# Fitting a minibinder to adenine phosphoribosyltransferase

This site on adenine phosphoribosyltransferase posed a mixed chemical problem: an exposed strand edge, hydrophobic side chains and charged loops all lay close together. A binder covering it had to bury nonpolar surface without leaving polar groups stripped of both water and partners.

Target sequence: MDLRQLIRDIPDYPKEGILFFDITPLLGDPDGFRRAIDLLAERFADSGATKIVAAEARGFIFGAALAYKMGLGFVPVRKPGKLPYKTVSVSYDLEYGSDTLCMHEDALLRDEKVLVIDDLLATGGTLSGVIDLVEHFGADIVGIGVVIELEFLNGKEQLRSYGCESILQIA

Starting binder sequence: SKSIIFMEDSIKMRLAIMYRFIKINVKDEALKEKAEEIIEAAKNGELDEEEAFEKILDAYREVYGQ

Predicted starting complex, target first:
């Protein structure tokens, strides 16, 4: 099993000196995609979670598949205007600019145990925003997981004491 | 040294990643200071996001010879 071989390296995209990592070969490979999900399920098997919280767009892919695998509920986090009905939102600063994330106001119960799942940990800004949303409900984050972690960006610093499990690490 | 890795197409996210990369992986204090100036100019509307991204890449390459 070498999931790293299912990540396509695109050098000098969009500019010289940039290396772009494309995960679509992983998504399109049934064995690779299943293995990524199975590894995440193994990491959180004893978490006691009842729901998975994930942000659009690529977090939905892994979060929903993992929720199905583990028999959990799935809670989407979306940009403003994408969730009809009543929402709660959080706005937060990134290294450049800011972002806003929304979740339905009835999505989680106080003390509910949840996993937060995404495809990538880069700077940690998106996951930090999801943490804020989940904590608004008084829910208990029992794990944070991603498929790929860019370790050289130290995004874990943004995740407080929760930490993060990652399947592939890029140092 | 290291190529700068992206998985996001958003110019906002690329700029954020580039700045964070420089802030924590680069030892050249003049480059860090230049990167901060470029980011501030973009926040103030003095540079658009594409211009800021080009300038921060050029500054990095001047030091590390890309």
């Amino acid at each position: 099993m070498d999931l790293r071989q299912l990540i396509r390296d695109i050098p000098d995209y969009p500019k010289e000196g940039i290396l772009f990592f494309d995960i679509t070969p992983l998504l399109g490979d049934p064995d690779g995609f299943r293995r990524a999900i199975d590894l995440l399920a193994e990491r959180f098997a004893d978490s006691g979670a009842t729901k998975i919280v994930a942000a659009e767009a690529r977090g939905f892919i892994f979060g929903a598949a993992l929720a199905y695998k583990m028999g959990l509920g799935f809670v989407p986090v979306r940009k403003p205007g994408k969730l009809p009905y009543k929402t709660v939102s959080v706005s937060y600063d990134l290294e450049y600019g800011s972002d806003t994330l929304c979740m339905h106001e009835d999505a989680l119960l106080r003390d509910e145990k949840v996993l937060v799942i995404d495809d990538l940990l880069a700077t940690g800004g998106t996951l930090s925003g999801v943490i804020d949303l989940v904590e608004h409900f008084g829910a208990d984050i029992v794990g944070i997981g991603v498929v790929i972690e860019l370790e050289f960006l130290n995004g874990k610093e943004q995740l407080r004491s929760y930490g993060c499990e990652s399947i592939l690490q890029i140092a | 040294s290291k190529s700068i890795i992206f998985m996001e197409d958003s110019i906002k996210m690329r700029l954020a990643i580039m700045y964070r990369f420089i802030k924590i992986n680069v030892k050249d204090e003049a480059l860090k200071e230049k990167a901060e100036e470029i980011i501030e100019a973009a926040k103030n509307g003095e540079l658009d996001e594409e211009e800021a991204f080009e300038k921060i890449l050029d500054a990095y390459r001047e030091v590390y010879g890309q």

The 66-residue binder laid its N-terminal loop along the target strand containing Leu19 and Phe21, while its three helices met the surrounding loops. All structures and binding effects here were model predictions, and experiments might disagree. Each step changed the parent sequence, meaning the best design so far, and only a higher-ranking variant replaced it.

## The N-terminal loop and first helix

Step 1 made the changes M7K+L15F+R20Y. Binder Met7 had rested against target Phe21, Leu120 and Ile148, and binder Leu15 against target Tyr96. Binder Arg20 had formed salt bridges to target Glu95 and Glu157 and hydrogen bonds to the target backbone. Computed binding went down sharply, and the binder could not be placed reliably. Burying a lysine charge and losing arginine's polar network were both plausible causes.

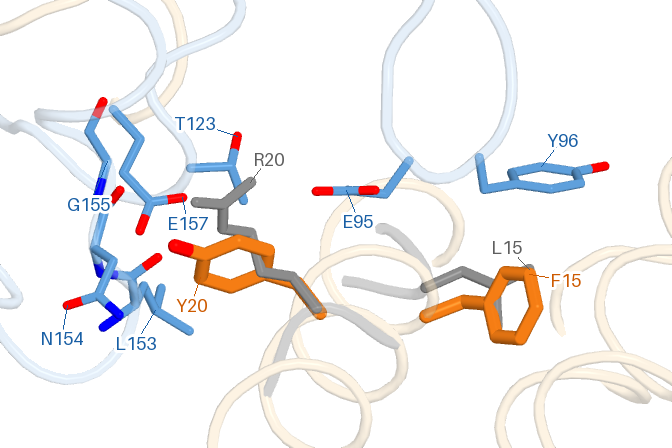
R20Y and L15F, overlaid on the parent's pose near target Glu95, Tyr96 and Leu153, with old side chains gray, new ones orange and target residues blue. The close-ups each come from a single predicted structure, whose polar contacts are dashed; some don't hold up in repeat predictions, and the text doesn't count them.

Step 2 tried K2H+I4L+E8R. Binder Lys2 had grazed target Phe152, binder Ile4 had paired its backbone with target Leu19, and binder Glu8 had formed a salt bridge with target Arg58. The variant ranked lower, and its pose was uncertain. Repulsion between the two arginines may have contributed, though the changes were not separated.

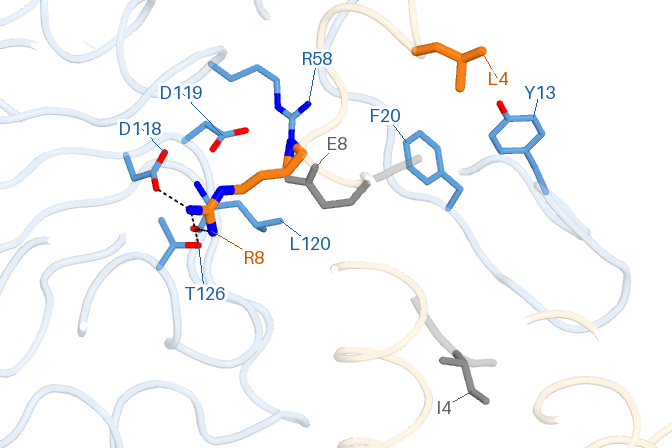
E8R and I4L with target Phe20, Arg58 and Leu120.

Step 3, M7D, changed only the methionine lying against target Phe21, Leu120 and Ile148. The modelled interaction got weaker, and no dependable pose emerged. Like the earlier lysine, aspartate probably paid too much to shed its water in this hydrophobic patch.

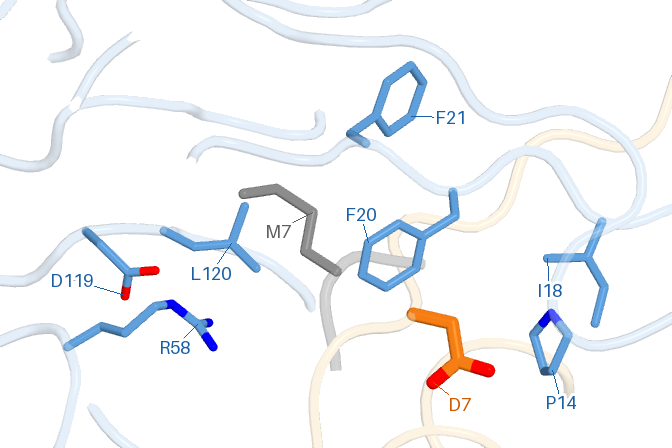
M7D with target Phe21, Arg58 and Leu120.

## Around target Tyr96 and Phe152

Step 4, K12M, replaced a lysine that touched target Tyr96 and hydrogen-bonded to the backbone of target Ser98. Computed binding was essentially unchanged, so the parent sequence stayed. Methionine lay along target Leu94, Tyr96, Gly97, Ser98 and Asp99, perhaps making up for the lost bond with broader packing.

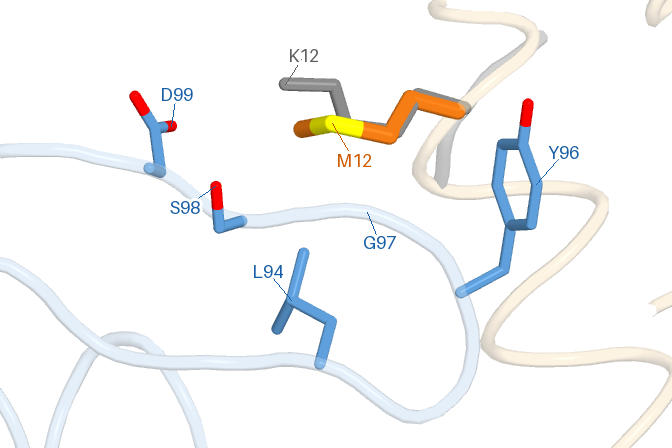
K12M with target Leu94, Tyr96 and Ser98.

Step 5 combined K43I+E49Y. Both original residues had leaned on target Tyr96, and the glutamate had also hydrogen-bonded to it. The variant was far inferior by the score and had no trustworthy pose. Exchanging two flexible, charged side chains for more hydrophobic ones may have disturbed the tyrosine's seat.

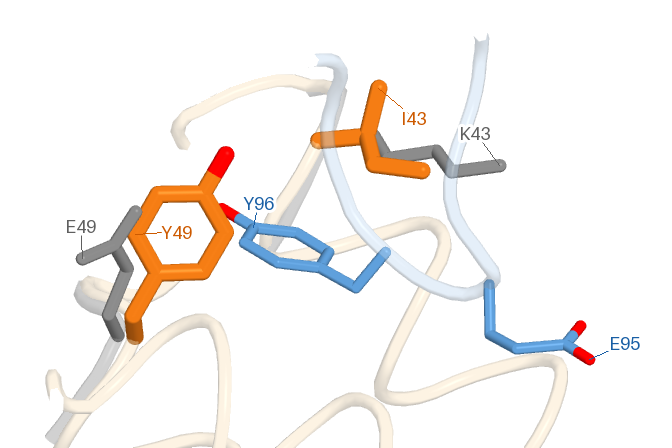
K43I and E49Y, overlaid on the parent's pose beside target Glu95 and Tyr96.

Step 6, N25D, altered an asparagine that hydrogen-bonded to the backbone of target Phe152. Computed binding went down, and the binder's placement became uncertain. Aspartate resembles asparagine in shape but lacks its amide donor, so it probably could not satisfy the target carbonyl.

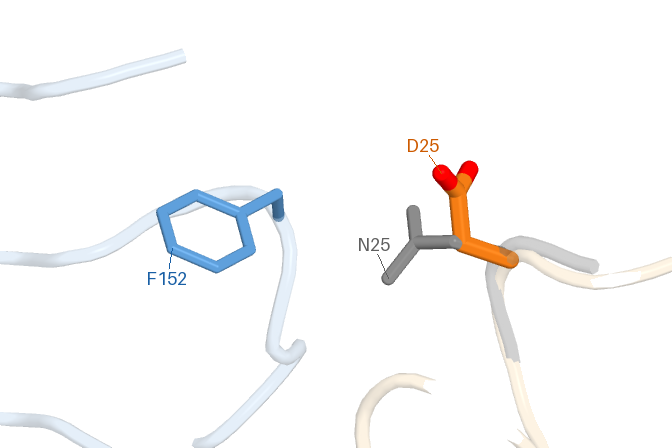
N25D beside target Phe152.

## The strand edge and its surroundings

Step 7 made F6I. Binder Phe6 had touched target Ile18 while its backbone paired with target Leu19 and Phe21. The variant ranked higher and became the parent sequence. Isoleucine kept those contacts and added target Phe20, while binder Phe53 now reached target Pro14. Beta-branched residues favor extended backbones, which may have helped, as may the smaller size.

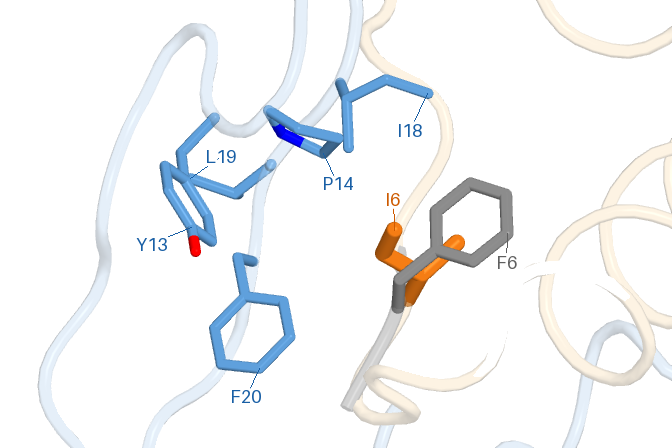
F6I with target Ile18, Leu19 and Phe20.

Step 8 introduced I4P, where the isoleucine now made backbone hydrogen bonds with both Gly17 and Leu19 of the target. The modelled interaction got much weaker, with no reliable pose. Proline has no backbone NH to donate, so it probably could not sustain this parent's double pairing.

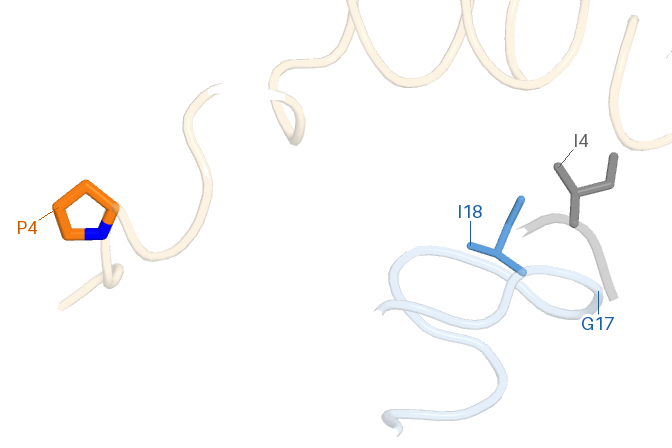
I4P, overlaid on the parent's pose near target Gly17 and Ile18.

Step 9 brought together S3R+A42L+R61L. The serine had touched target Ile18, the alanine had touched target Tyr96, and the arginine had lain against target Glu16 and bonded to its backbone. Computed binding went up greatly, and all three changes were carried forward.

Binder Arg3 formed a salt bridge with target Asp12 and stretched across target Pro11, Gly17, Ile18 and Leu19. Binder Leu42 met target Tyr96, now joined by binder Ala16 and Tyr19, and binder Leu61 covered target Glu16 and Gly17. Better enclosure of the tyrosine and the new charge pair could each have helped, but no single change could be credited.

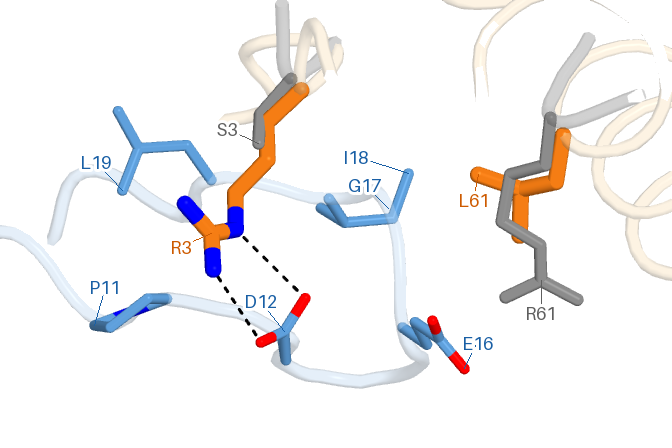
S3R and R61L with target Asp12, Glu16 and Ile18.

Step 10 tried I6M+E8D. Binder Ile6 had contacted target Ile18 and Phe20, while binder Glu8 had touched target Leu120 and paired its charge with target Arg58. The variant was superior by the score and became the parent sequence.

Methionine kept the strand pairing but lost target Phe20, and the aspartate met target Arg58 through a backbone hydrogen bond. Binder Lys2, Ile5 and Met7 gained target Phe152, Leu150 and Ile23, respectively, although binder Arg3 lost its salt bridge. The loop may have settled more snugly onto the hydrophobic surface.

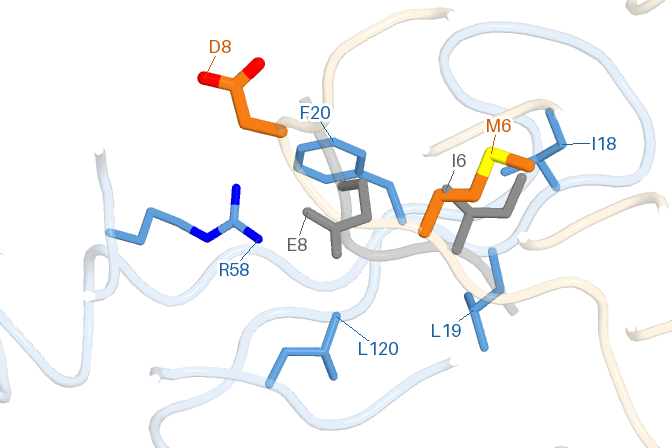
I6M and E8D with target Ile18, Phe20 and Arg58.

## The helices facing the target's loops

Step 11 made A16L+R20H. Binder Ala16 had sat against target Leu94, Glu95 and Tyr96. Binder Arg20 had formed a salt bridge with target Glu95 and bonded to the backbone of target Leu153 and Asn154. The variant ranked far lower. Leucine kept alanine's neighbors, and histidine hydrogen-bonded to target Glu95 but lost the salt bridge and backbone bonds. Histidine was probably too short to span the site, and leucine may have added crowding.

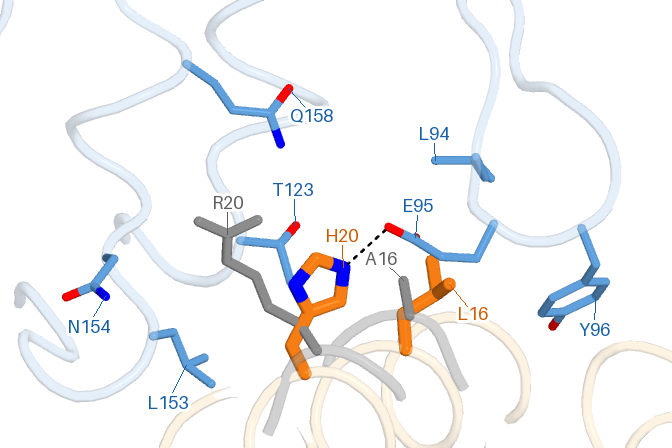
R20H and A16L with target Glu95, Thr123 and Leu153.

Step 12 combined R14Y+L15F+E54A. The arginine had only brushed target Pro14 and Phe20, the leucine had met target Tyr96, and the glutamate had formed a salt bridge with target Lys15. Computed binding went down steeply. The new tyrosine and phenylalanine touched target Pro14 and Tyr96, respectively, but alanine made no lasting contact. The missing charge pair or the bulkier rings could have been responsible.

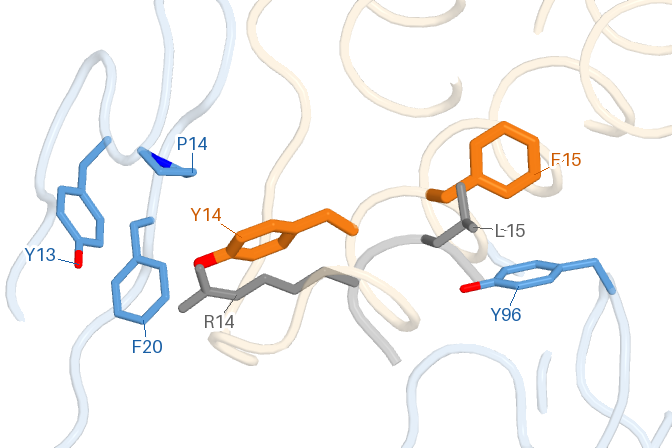
R14Y and L15F with target Pro14, Phe20 and Tyr96.

Step 13 paired K12Y+A16L. Binder Lys12 had touched target Leu94 and Asp99, with a backbone hydrogen bond to target Tyr96, and binder Ala16 had sat against the same loop. The variant was much inferior by the score. Tyrosine kept the backbone bond and packed against target Leu94 and Tyr96, while leucine found no new partners. A second large drop involving A16L suggested limited room there, although that change was never tested alone.

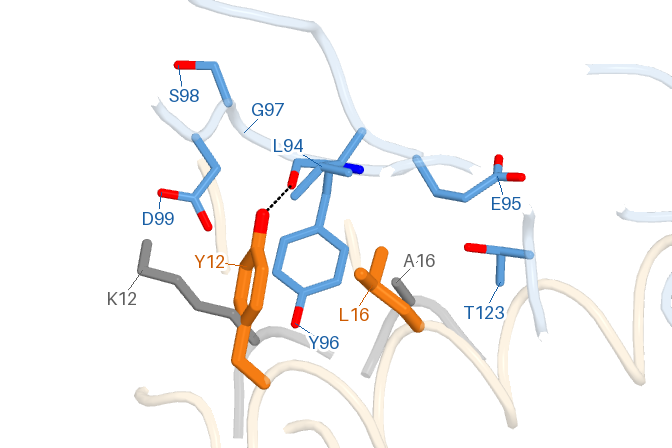
K12Y and A16L with target Leu94, Tyr96 and Asp99.

Step 14, E49L, replaced a glutamate that rested against target Tyr96. The modelled interaction got far weaker. Leucine still touched the tyrosine, but binder Tyr19 lost it and binder Ala16 lost target Leu94, even as binder Lys12 gained a salt bridge to target Asp99. Together with step 5, this suggested that a charged, water-friendly side chain at binder position 49 helped seat the target loop.

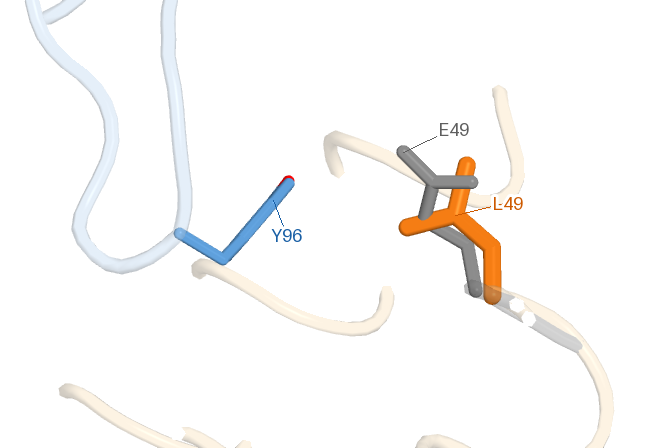
E49L beside target Tyr96.

## The backbone near target Gly17

Step 15 tried I4P+R14M. In this parent sequence, binder Ile4 made a backbone bond only with target Leu19, and binder Arg14 skimmed target Pro14 and Phe20. The variant ranked about level and was not adopted. Proline retained the backbone bond, presumably through its carbonyl, and methionine touched target Pro14. Unlike in step 8, there was no bond to target Gly17 to lose, which may explain the tolerance, though compensation by R14M remained possible.

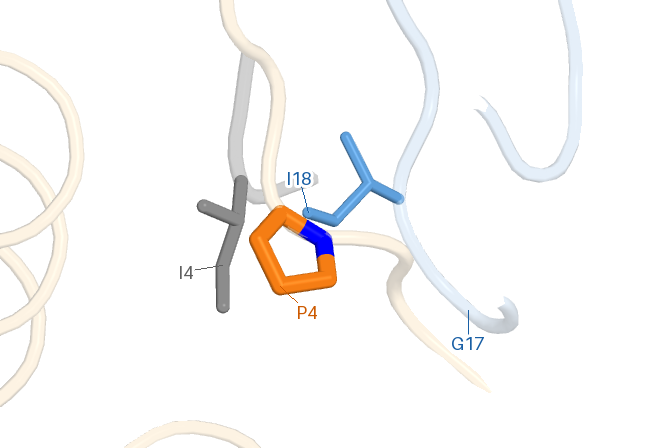
I4P with target Gly17 and Ile18.

Step 16, I4Y, changed the same isoleucine paired with target Leu19. Computed binding went down. The backbone bond survived, but binder Ile5 lost its packing against target Leu19, binder Met7 its packing against target Arg58, and binder Lys12 its bond to target Tyr96. The large ring may have shifted the binder, but its own contacts did not explain the result.

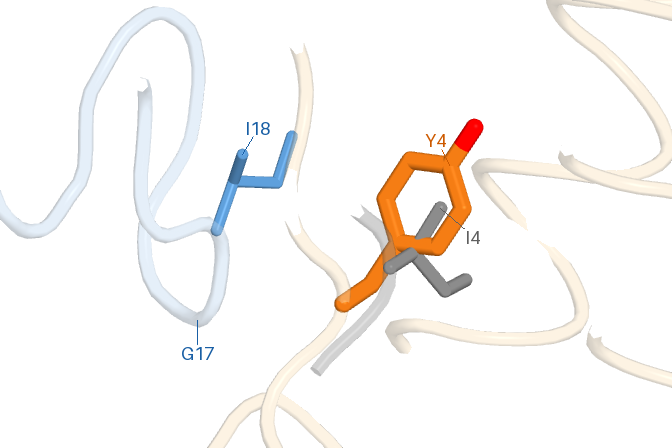
I4Y with target Gly17 and Ile18.

## The interface as a whole

The best design came from step 10. It carried S3R+I6M+E8D+A42L+R61L, ranked far higher than the start and had a confidently predicted interface.

Its sequence: SKRIIMMDDSIKMRLAIMYRFIKINVKDEALKEKAEEIIEALKNGELDEEEAFEKILDAYLEVYGQ

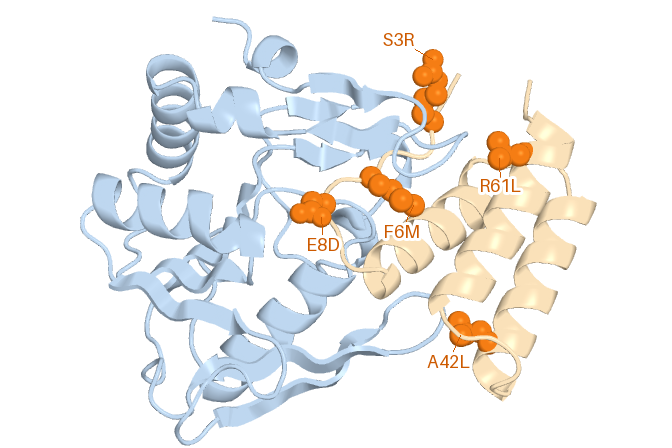
The whole final complex, with the target pale blue, the binder pale orange and side chains that differ from the start as orange spheres.

Along the strand edge, the predictions favored backbone pairing from binder positions 4 and 6 to target Leu19 and Phe21, with hydrophobic binder Ile5 and Met7 covering the adjacent nonpolar surface. At binder position 6 they preferred isoleucine to phenylalanine, and methionine did better still when accompanied by E8D.

Around target Tyr96, they favored a cradle of binder Leu15, a small Ala16, Tyr19, Ile39, Leu42 and a charged Glu49, with A42L supported only alongside S3R and R61L. The favored polar anchors were binder Arg20 spanning target Glu95 and the backbone of target Leu153 and Asn154, binder Asn25 donating to the backbone of target Phe152, acidic binder residues near target Arg58, and probably binder Glu54 opposite target Lys15.

The predictions argued against a charge at binder position 7, aspartate at 25, leucine at 49, tyrosine at 4, and proline where the backbone had to donate a hydrogen bond. Less certainly, because the changes came in combinations, they also disfavored enlarging binder Ala16, replacing binder Arg20 or placing a positive charge beside target Arg58.